Interviewer: The target is the N-terminal domain-containing IS110-like transposase protein from Actinomycetes, possibly just one domain of it.

Target sequence: MRLPLGIDVACRASHRATCTDATGEIHFSGRRFTTIPTDLERLWGSLPTTDAVVVIMEPTRNAWVPLAAWFQCHGAKVVLAPPEQSADLRDYYSKHAKNDRLDSRVLARLPLLHPERLRELSD

Starting nanobody: EVQLVESGGGQVETGGSLRLSCQASGSFDKIWLMAWFRQRPGKEREFVATIIYYFDAVTYGSSVKGRFTISRDNAKSTVYLQMNSLKPEDTAVYYCYAYDNNHESWGQGTQVTVSS

Here is the predicted structure of the unmutated complex.
Amino acid sequence: MRLPLGIDVACRASHRATCTDATGEIHFSGRRFTTIPTDLERLWGSLPTTDAVVVIMEPTRNAWVPLAAWFQCHGAKVVLAPPEQSADLRDYYSKHAKNDRLDSRVLARLPLLHPERLRELSD
Amino acid sequence: EVQLVESGGGQVETGGSLRLSCQASGSFDKIWLMAWFRQRPGKEREFVATIIYYFDAVTYGSSVKGRFTISRDNAKSTVYLQMNSLKPEDTAVYYCYAYDNNHESWGQGTQVTVSS
Repeated sequence: MRLPLGIDVACRASHRATCTDATGEIHFSGRRFTTIPTDLERLWGSLPTTDAVVVIMEPTRNAWVPLAAWFQCHGAKVVLAPPEQSADLRDYYSKHAKNDRLDSRVLARLPLLHPERLRELSD
Repeated sequence: EVQLVESGGGQVETGGSLRLSCQASGSFDKIWLMAWFRQRPGKEREFVATIIYYFDAVTYGSSVKGRFTISRDNAKSTVYLQMNSLKPEDTAVYYCYAYDNNHESWGQGTQVTVSS
């Protein structure tokens, strides 16, 4: 069973990560981190397991690229939620959202709820 | 701040090869990732290849895997993109990219044109 890790990628601020179990229950929510190796190592080391991690991100701008590369090198599967295929999801889940991006909690649950909206990075 | 200078772009026939170079200068002691991106006519900039320095690991976009190779020369602070078996759809401006702890740097881009 894969371990979902949803990442709300930010350009000028800390990213936010949410980790769920296979049923969508939260291990941690909205954890802040930046794209530097020590922060990434700390986040990675905090996961319940690392042998089946699936990282879910929206591929907006370029800030996702260093994250995707880092997680793939650690054996994680990286899947993307393209913004044009996710606009209705933002409207549905983001009634109280302060921005146009999907919340990390929503992202972590996409493999369970909307797997058809996801694209594997390396396929 | 890191400055990136690309070279090696040009025109080549289908099936040919080119080698792009990207030399980094400036304050690059914290760079842990370098990459190549490209922007094809009328398309958004897309990922081509990355190299992570402290893992010595590489990753490729699916459309170039097996044909392109990213590598580096630590002594020269230089990253290369060897492009083999080129196709017309590889025609693009190729950009070098470097990332250090919350800072990204881009080169000016070098044009690659693959004619049929």

With each chain numbered sequentially, how does the nanobody sit?

Designer: It lies against a largely helical surface. In CDR1, W32 packs against target T35, P37, L40, P66 and W70. CDR2 covers target A69, C73 and H74, and its Y54 hydrogen-bonds to target W70. Binder L33, Y97 and Y99 gather around target P66, while framework F37 and W106 meet target V65 and N62. All structures and binding effects here, however plausible, are computed rather than measured.

Interviewer: True or false: W32H, T50F and N101L together strengthen binding.

Designer: False; predicted binding gets much weaker, and no reliable pose emerges. Histidine is smaller and more polar than tryptophan, so it may suit that mostly nonpolar patch poorly. Binder T50 and N101 only graze the target in the parent sequence, but their edits could also contribute.

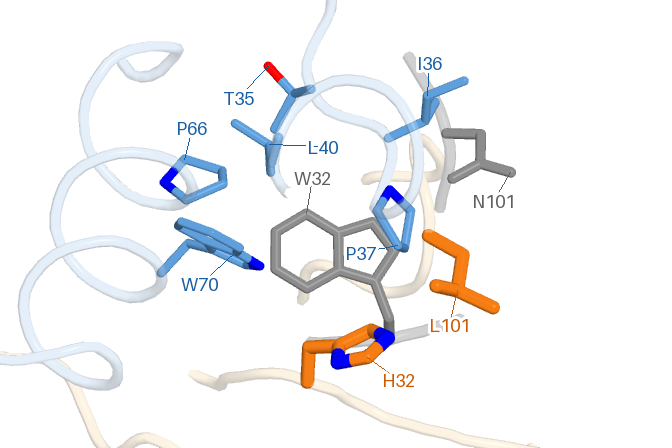
W32H and N101L near target T35, P37 and W70, with old side chains gray, new ones orange and target residues blue. Dashes in these pictures mark polar contacts in a single prediction; the text goes by what most predictions agree on, which may be fewer bonds.

Interviewer: What is the impact of W32F alone?

Designer: Predicted binding strength drops sharply, leaving the pose uncertain. Phenylalanine keeps an aromatic ring, but in this sequence it may not make up for tryptophan's broader surface.

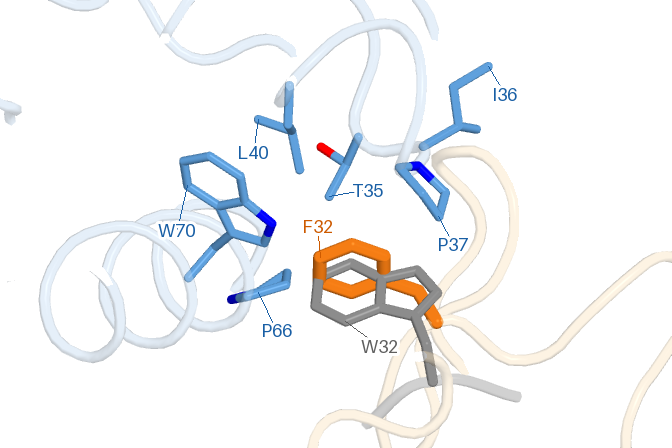
W32F beside target P37, L40, P66 and W70.

Interviewer: Is the L33S, I52L variant affinity-enhancing, affinity-reducing or neutral?

Designer: Strongly affinity-reducing in the prediction, with no dependable placement. Serine removes hydrophobic bulk facing target P66, while leucine reshapes the side chain against target A69 and C73. Their effects can't be separated here.

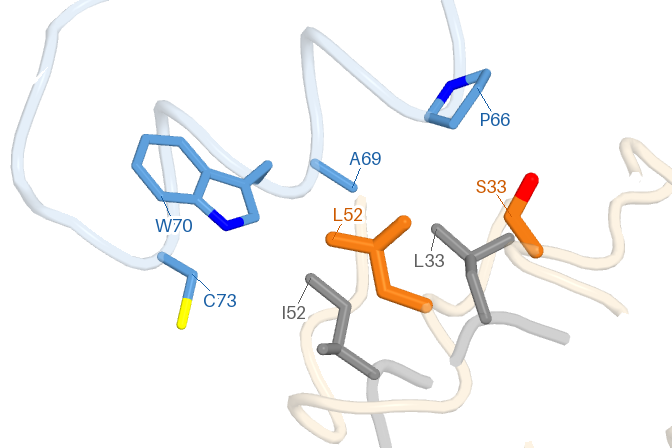
L33S and I52L with target P66, A69 and C73.

Interviewer: Does L33S with D56G make the binder stick better?

Designer: No, predicted binding is far worse, and the pose is again unresolved. Binder D56 has no stable target contact, so suspicion falls on losing leucine against target P66, though glycine could also loosen CDR2.

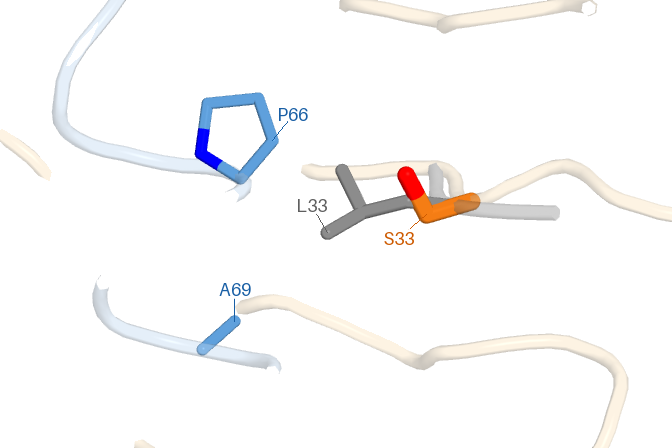
L33S, overlaid on the parent pose, near target P66 and A69.

Interviewer: True or false: T50A, A57V and N102D strengthen binding.

Designer: False; modelled binding weakens greatly, with no convincing pose. Valine might crowd target C73, where the alanine packs, and aspartate brings charge beside the target's T34 to I36 loop. Alanine trims a side chain that just brushes target V65 and A69.

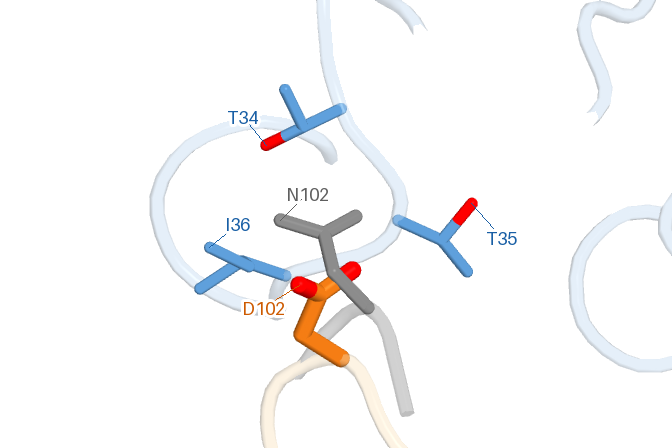
N102D next to target T34, T35 and I36.

Interviewer: How do W32F, I52L and Y99F together affect binding?

Designer: Predicted binding strength increases, and this becomes the parent sequence. All three positions keep their partners, with F99 against target T35 and P66. Elsewhere, binder F47 gains packing on target W64, T59 hydrogen-bonds to target Q72, and N102 to the backbone of target T35, while Y54 loses its bond to target W70. Since W32F fares badly alone, its effect evidently depends on the accompanying edits.

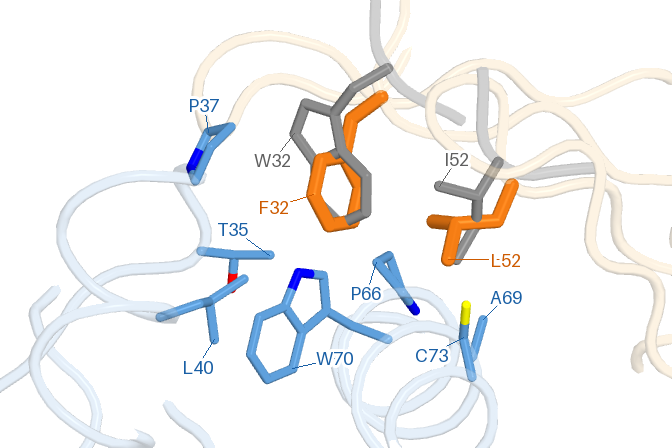
W32F and I52L among target P37, P66, A69, W70 and C73.

Interviewer: How would you classify N102T with E104Y?

Designer: As heavily affinity-reducing; the prediction settles on no clear pose. Threonine may be unable to reproduce asparagine's bond to the target T35 backbone, and tyrosine puts a bulky ring where glutamate skims target N62.

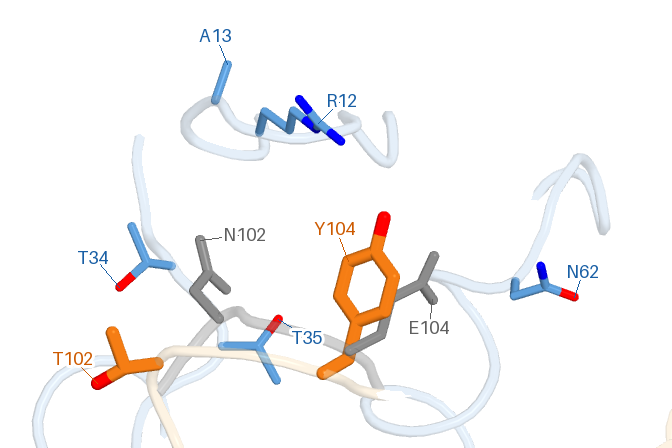
N102T and E104Y, overlaid on the parent pose, near target T34, T35 and N62.

Interviewer: Do Y54D, F55T and N102Y help it stick?

Designer: No, expected binding is much worse, without a trustworthy pose. The variant removes the CDR2 rings lying on target P37, C73 and H74, along with the asparagine bonding to target T35. Any of those losses could matter.

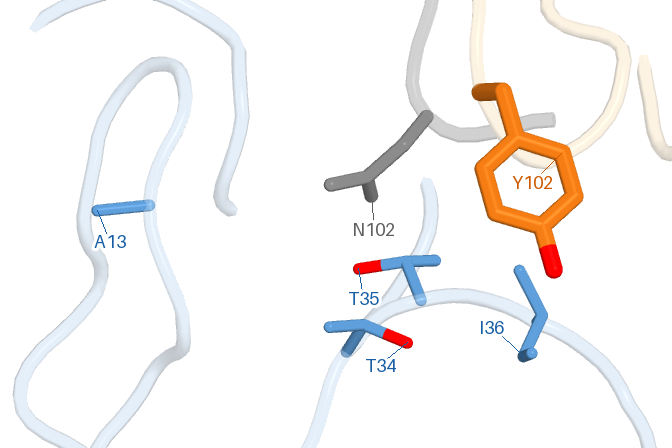
N102Y, overlaid on the parent pose, by target T34, T35 and I36.

Interviewer: True or false: E104Q strengthens binding.

Designer: False; computed binding falls steeply and the pose becomes uncertain. Glutamine keeps the shape but drops the negative charge, so that charge may matter. The glutamate's faint contact with target N62 doesn't explain so large an effect.

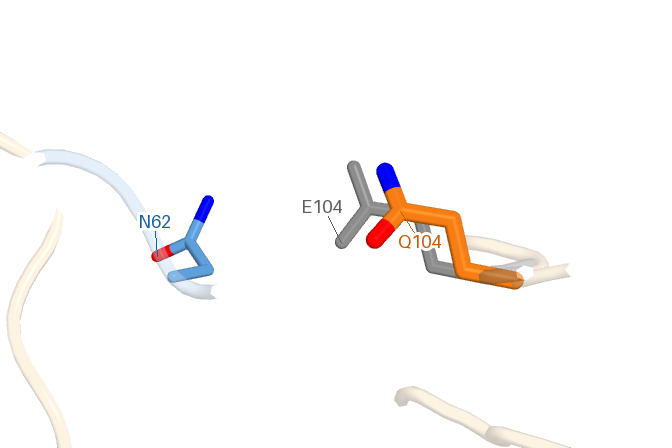
E104Q beside target N62.

Interviewer: What do T50P and L52N do to binding?

Designer: Predicted strength decreases greatly, with no settled pose. Asparagine puts a polar amide where leucine packs on target A69 and C73, and proline may distort the strand leading into CDR2.

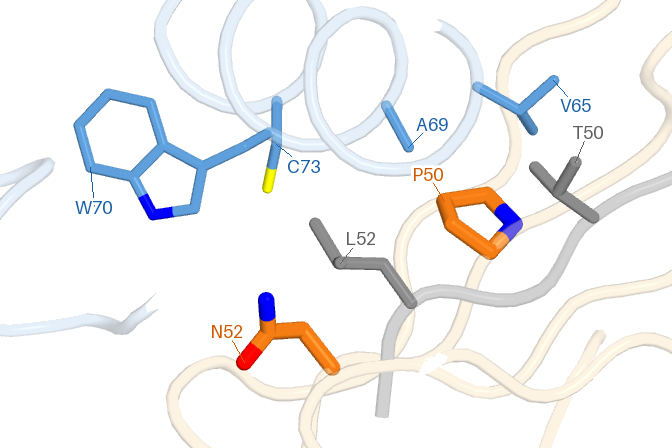
T50P and L52N facing target V65, A69 and C73.

Interviewer: Is Y97G enhancing, reducing or neutral?

Designer: Markedly affinity-reducing as modelled, and no firm pose remains. The tyrosine only lightly touches target N62 and P66 in the parent sequence, so its ring may also support the nanobody's own binding face, which glycine cannot do.

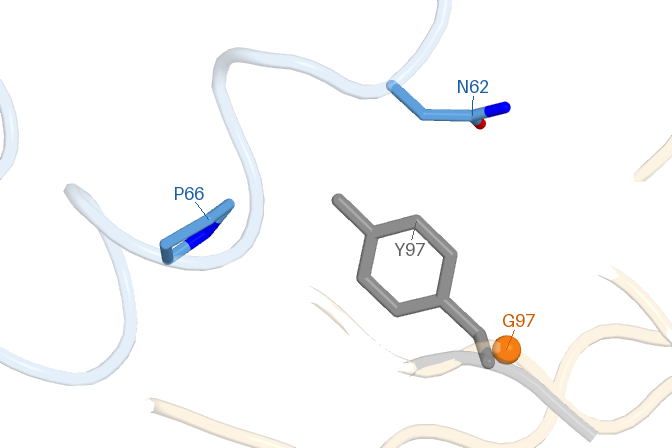
Y97G near target N62 and P66.

Interviewer: Does the F32Y, Y54K variant stick better?

Designer: No, predicted binding is far worse, with no credible placement. Tyrosine adds a hydroxyl in the patch around target L40 and W70, while lysine replaces the ring on target P37 with a flexible, charged chain. Either may disrupt nonpolar packing.

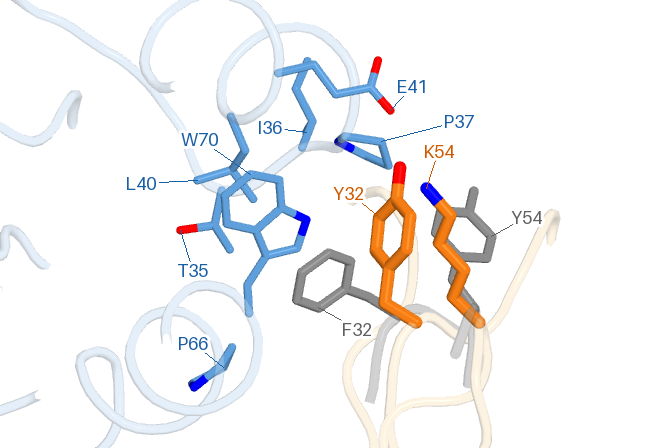
F32Y and Y54K, overlaid on the parent pose, with target P37, L40 and W70.

Interviewer: True or false: F55Y strengthens binding.

Designer: True, predicted binding improves, and the edit joins the parent sequence. The ring still packs on target C73 and H74, although binder T59 loses its bond to target Q72. A hydroxyl may suit this more polar spot, but no new hydrogen bond accounts for the gain.

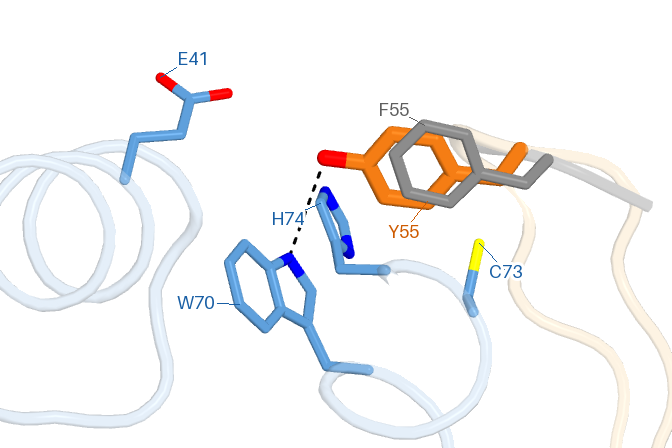
F55Y with target E41, W70, C73 and H74.

Interviewer: What is the impact of T59L with Y97S?

Designer: Predicted binding strength decreases substantially. Leucine gains packing on target A68, A69 and L121, and binder T50 on target V65. However, serine gives up tyrosine's contact with target P66, F99 leaves target T35, and binder K65 loses its bond to the target D123 backbone. Together with Y97G, this suggests the ring at 97 matters.

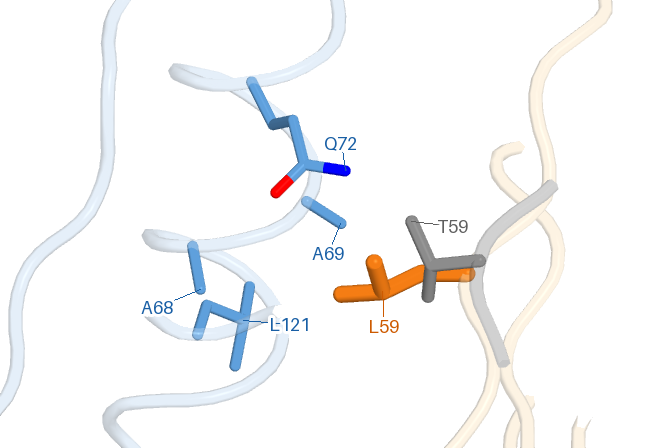
T59L among target A68, A69, Q72 and L121.

Interviewer: How would you classify F99L with H103R?

Designer: Affinity-enhancing in the prediction, so both edits carry forward. Leucine keeps the packing on target T35 and P66, showing that this contact needs no ring, while binder F32 loses contact with target P66. Neither histidine nor arginine at 103 touches the target steadily, so the contacts leave the gain unexplained.

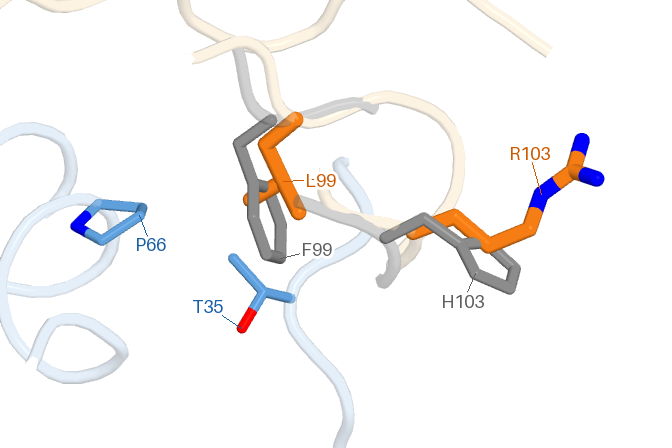
F99L and H103R, shown with target T35 and P66.

Interviewer: Do D29S, L33A and Y54V make it stick better?

Designer: No, modelled binding gets worse. Alanine hardly reaches target P66, valine loses target P37, and position 29 stays out of contact. Binder F32 regains target P66 and L52 shifts from target C73 to W70, but such rearrangements apparently don't offset the smaller side chains.

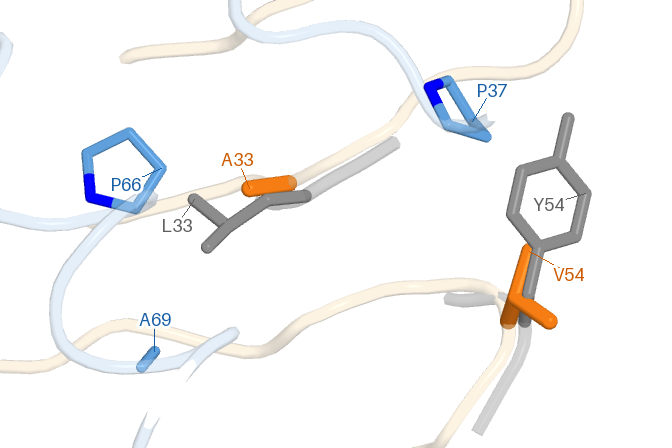
L33A and Y54V near target P37, P66 and A69.

Interviewer: True or false: L33S, Y53I and L99Y strengthen binding.

Designer: False; predicted binding gets weaker. Tyrosine at 99 still meets target T35 and P66, and position 53 has no steady contact either way. Serine only grazes target P66, binder Y97 loses that proline, and binder K65 loses its bond to target D123. Thinner packing around the proline is a plausible cause.

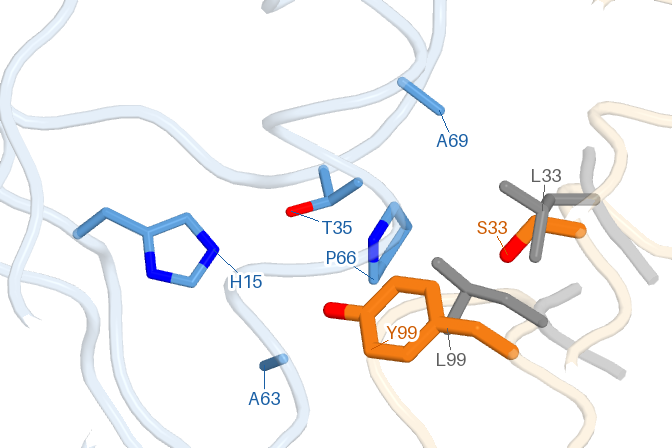
L33S and L99Y with target T35, A63, P66 and A69.

Interviewer: Which design comes out best overall?

Designer: The one carrying W32F, I52L, F55Y, Y99L and H103R relative to the start. Its predicted binding is far better, with a confidently modelled interface.

Its sequence: EVQLVESGGGQVETGGSLRLSCQASGSFDKIFLMAWFRQRPGKEREFVATILYYYDAVTYGSSVKGRFTISRDNAKSTVYLQMNSLKPEDTAVYYCYALDNNRESWGQGTQVTVSS

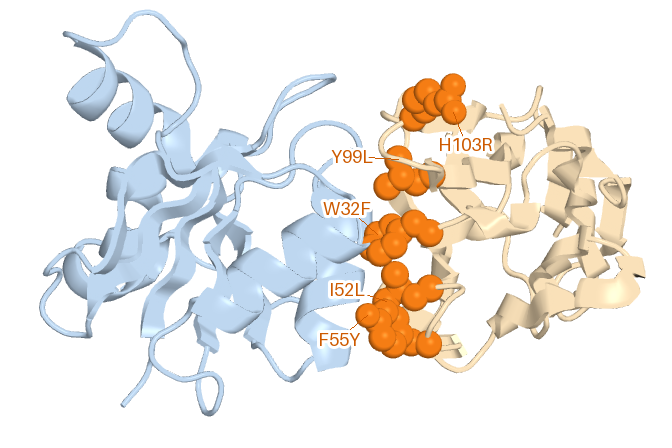
The whole final complex, target pale blue and binder pale orange, with side chains that differ from the start as orange spheres.

Interviewer: What does this target want from a binder?

Designer: The predictions favor broad hydrophobic coverage. Binder F32 covers target T35, P37, L40 and W70, though it succeeds only alongside other edits. L33, Y97 and L99 surround target P66. In CDR2, they favor leucine at 52 against target A69 and C73, a small alanine at 57, and tyrosines at 54 and 55 against target P37 and H74. Framework F37 and F47 cover target V65.

Polar contacts complete the interface: binder N102 and K65 bond to the backbones of target T35 and D123, and E104 bonds to target N62.

The predictions argue against shrinking binder positions 33, 54 or 97, adding polarity at 32 or 52, replacing N102 or neutralizing E104. Of those warnings, only the ones for 97 and 104 rest on single edits; the others are inferred from combinations.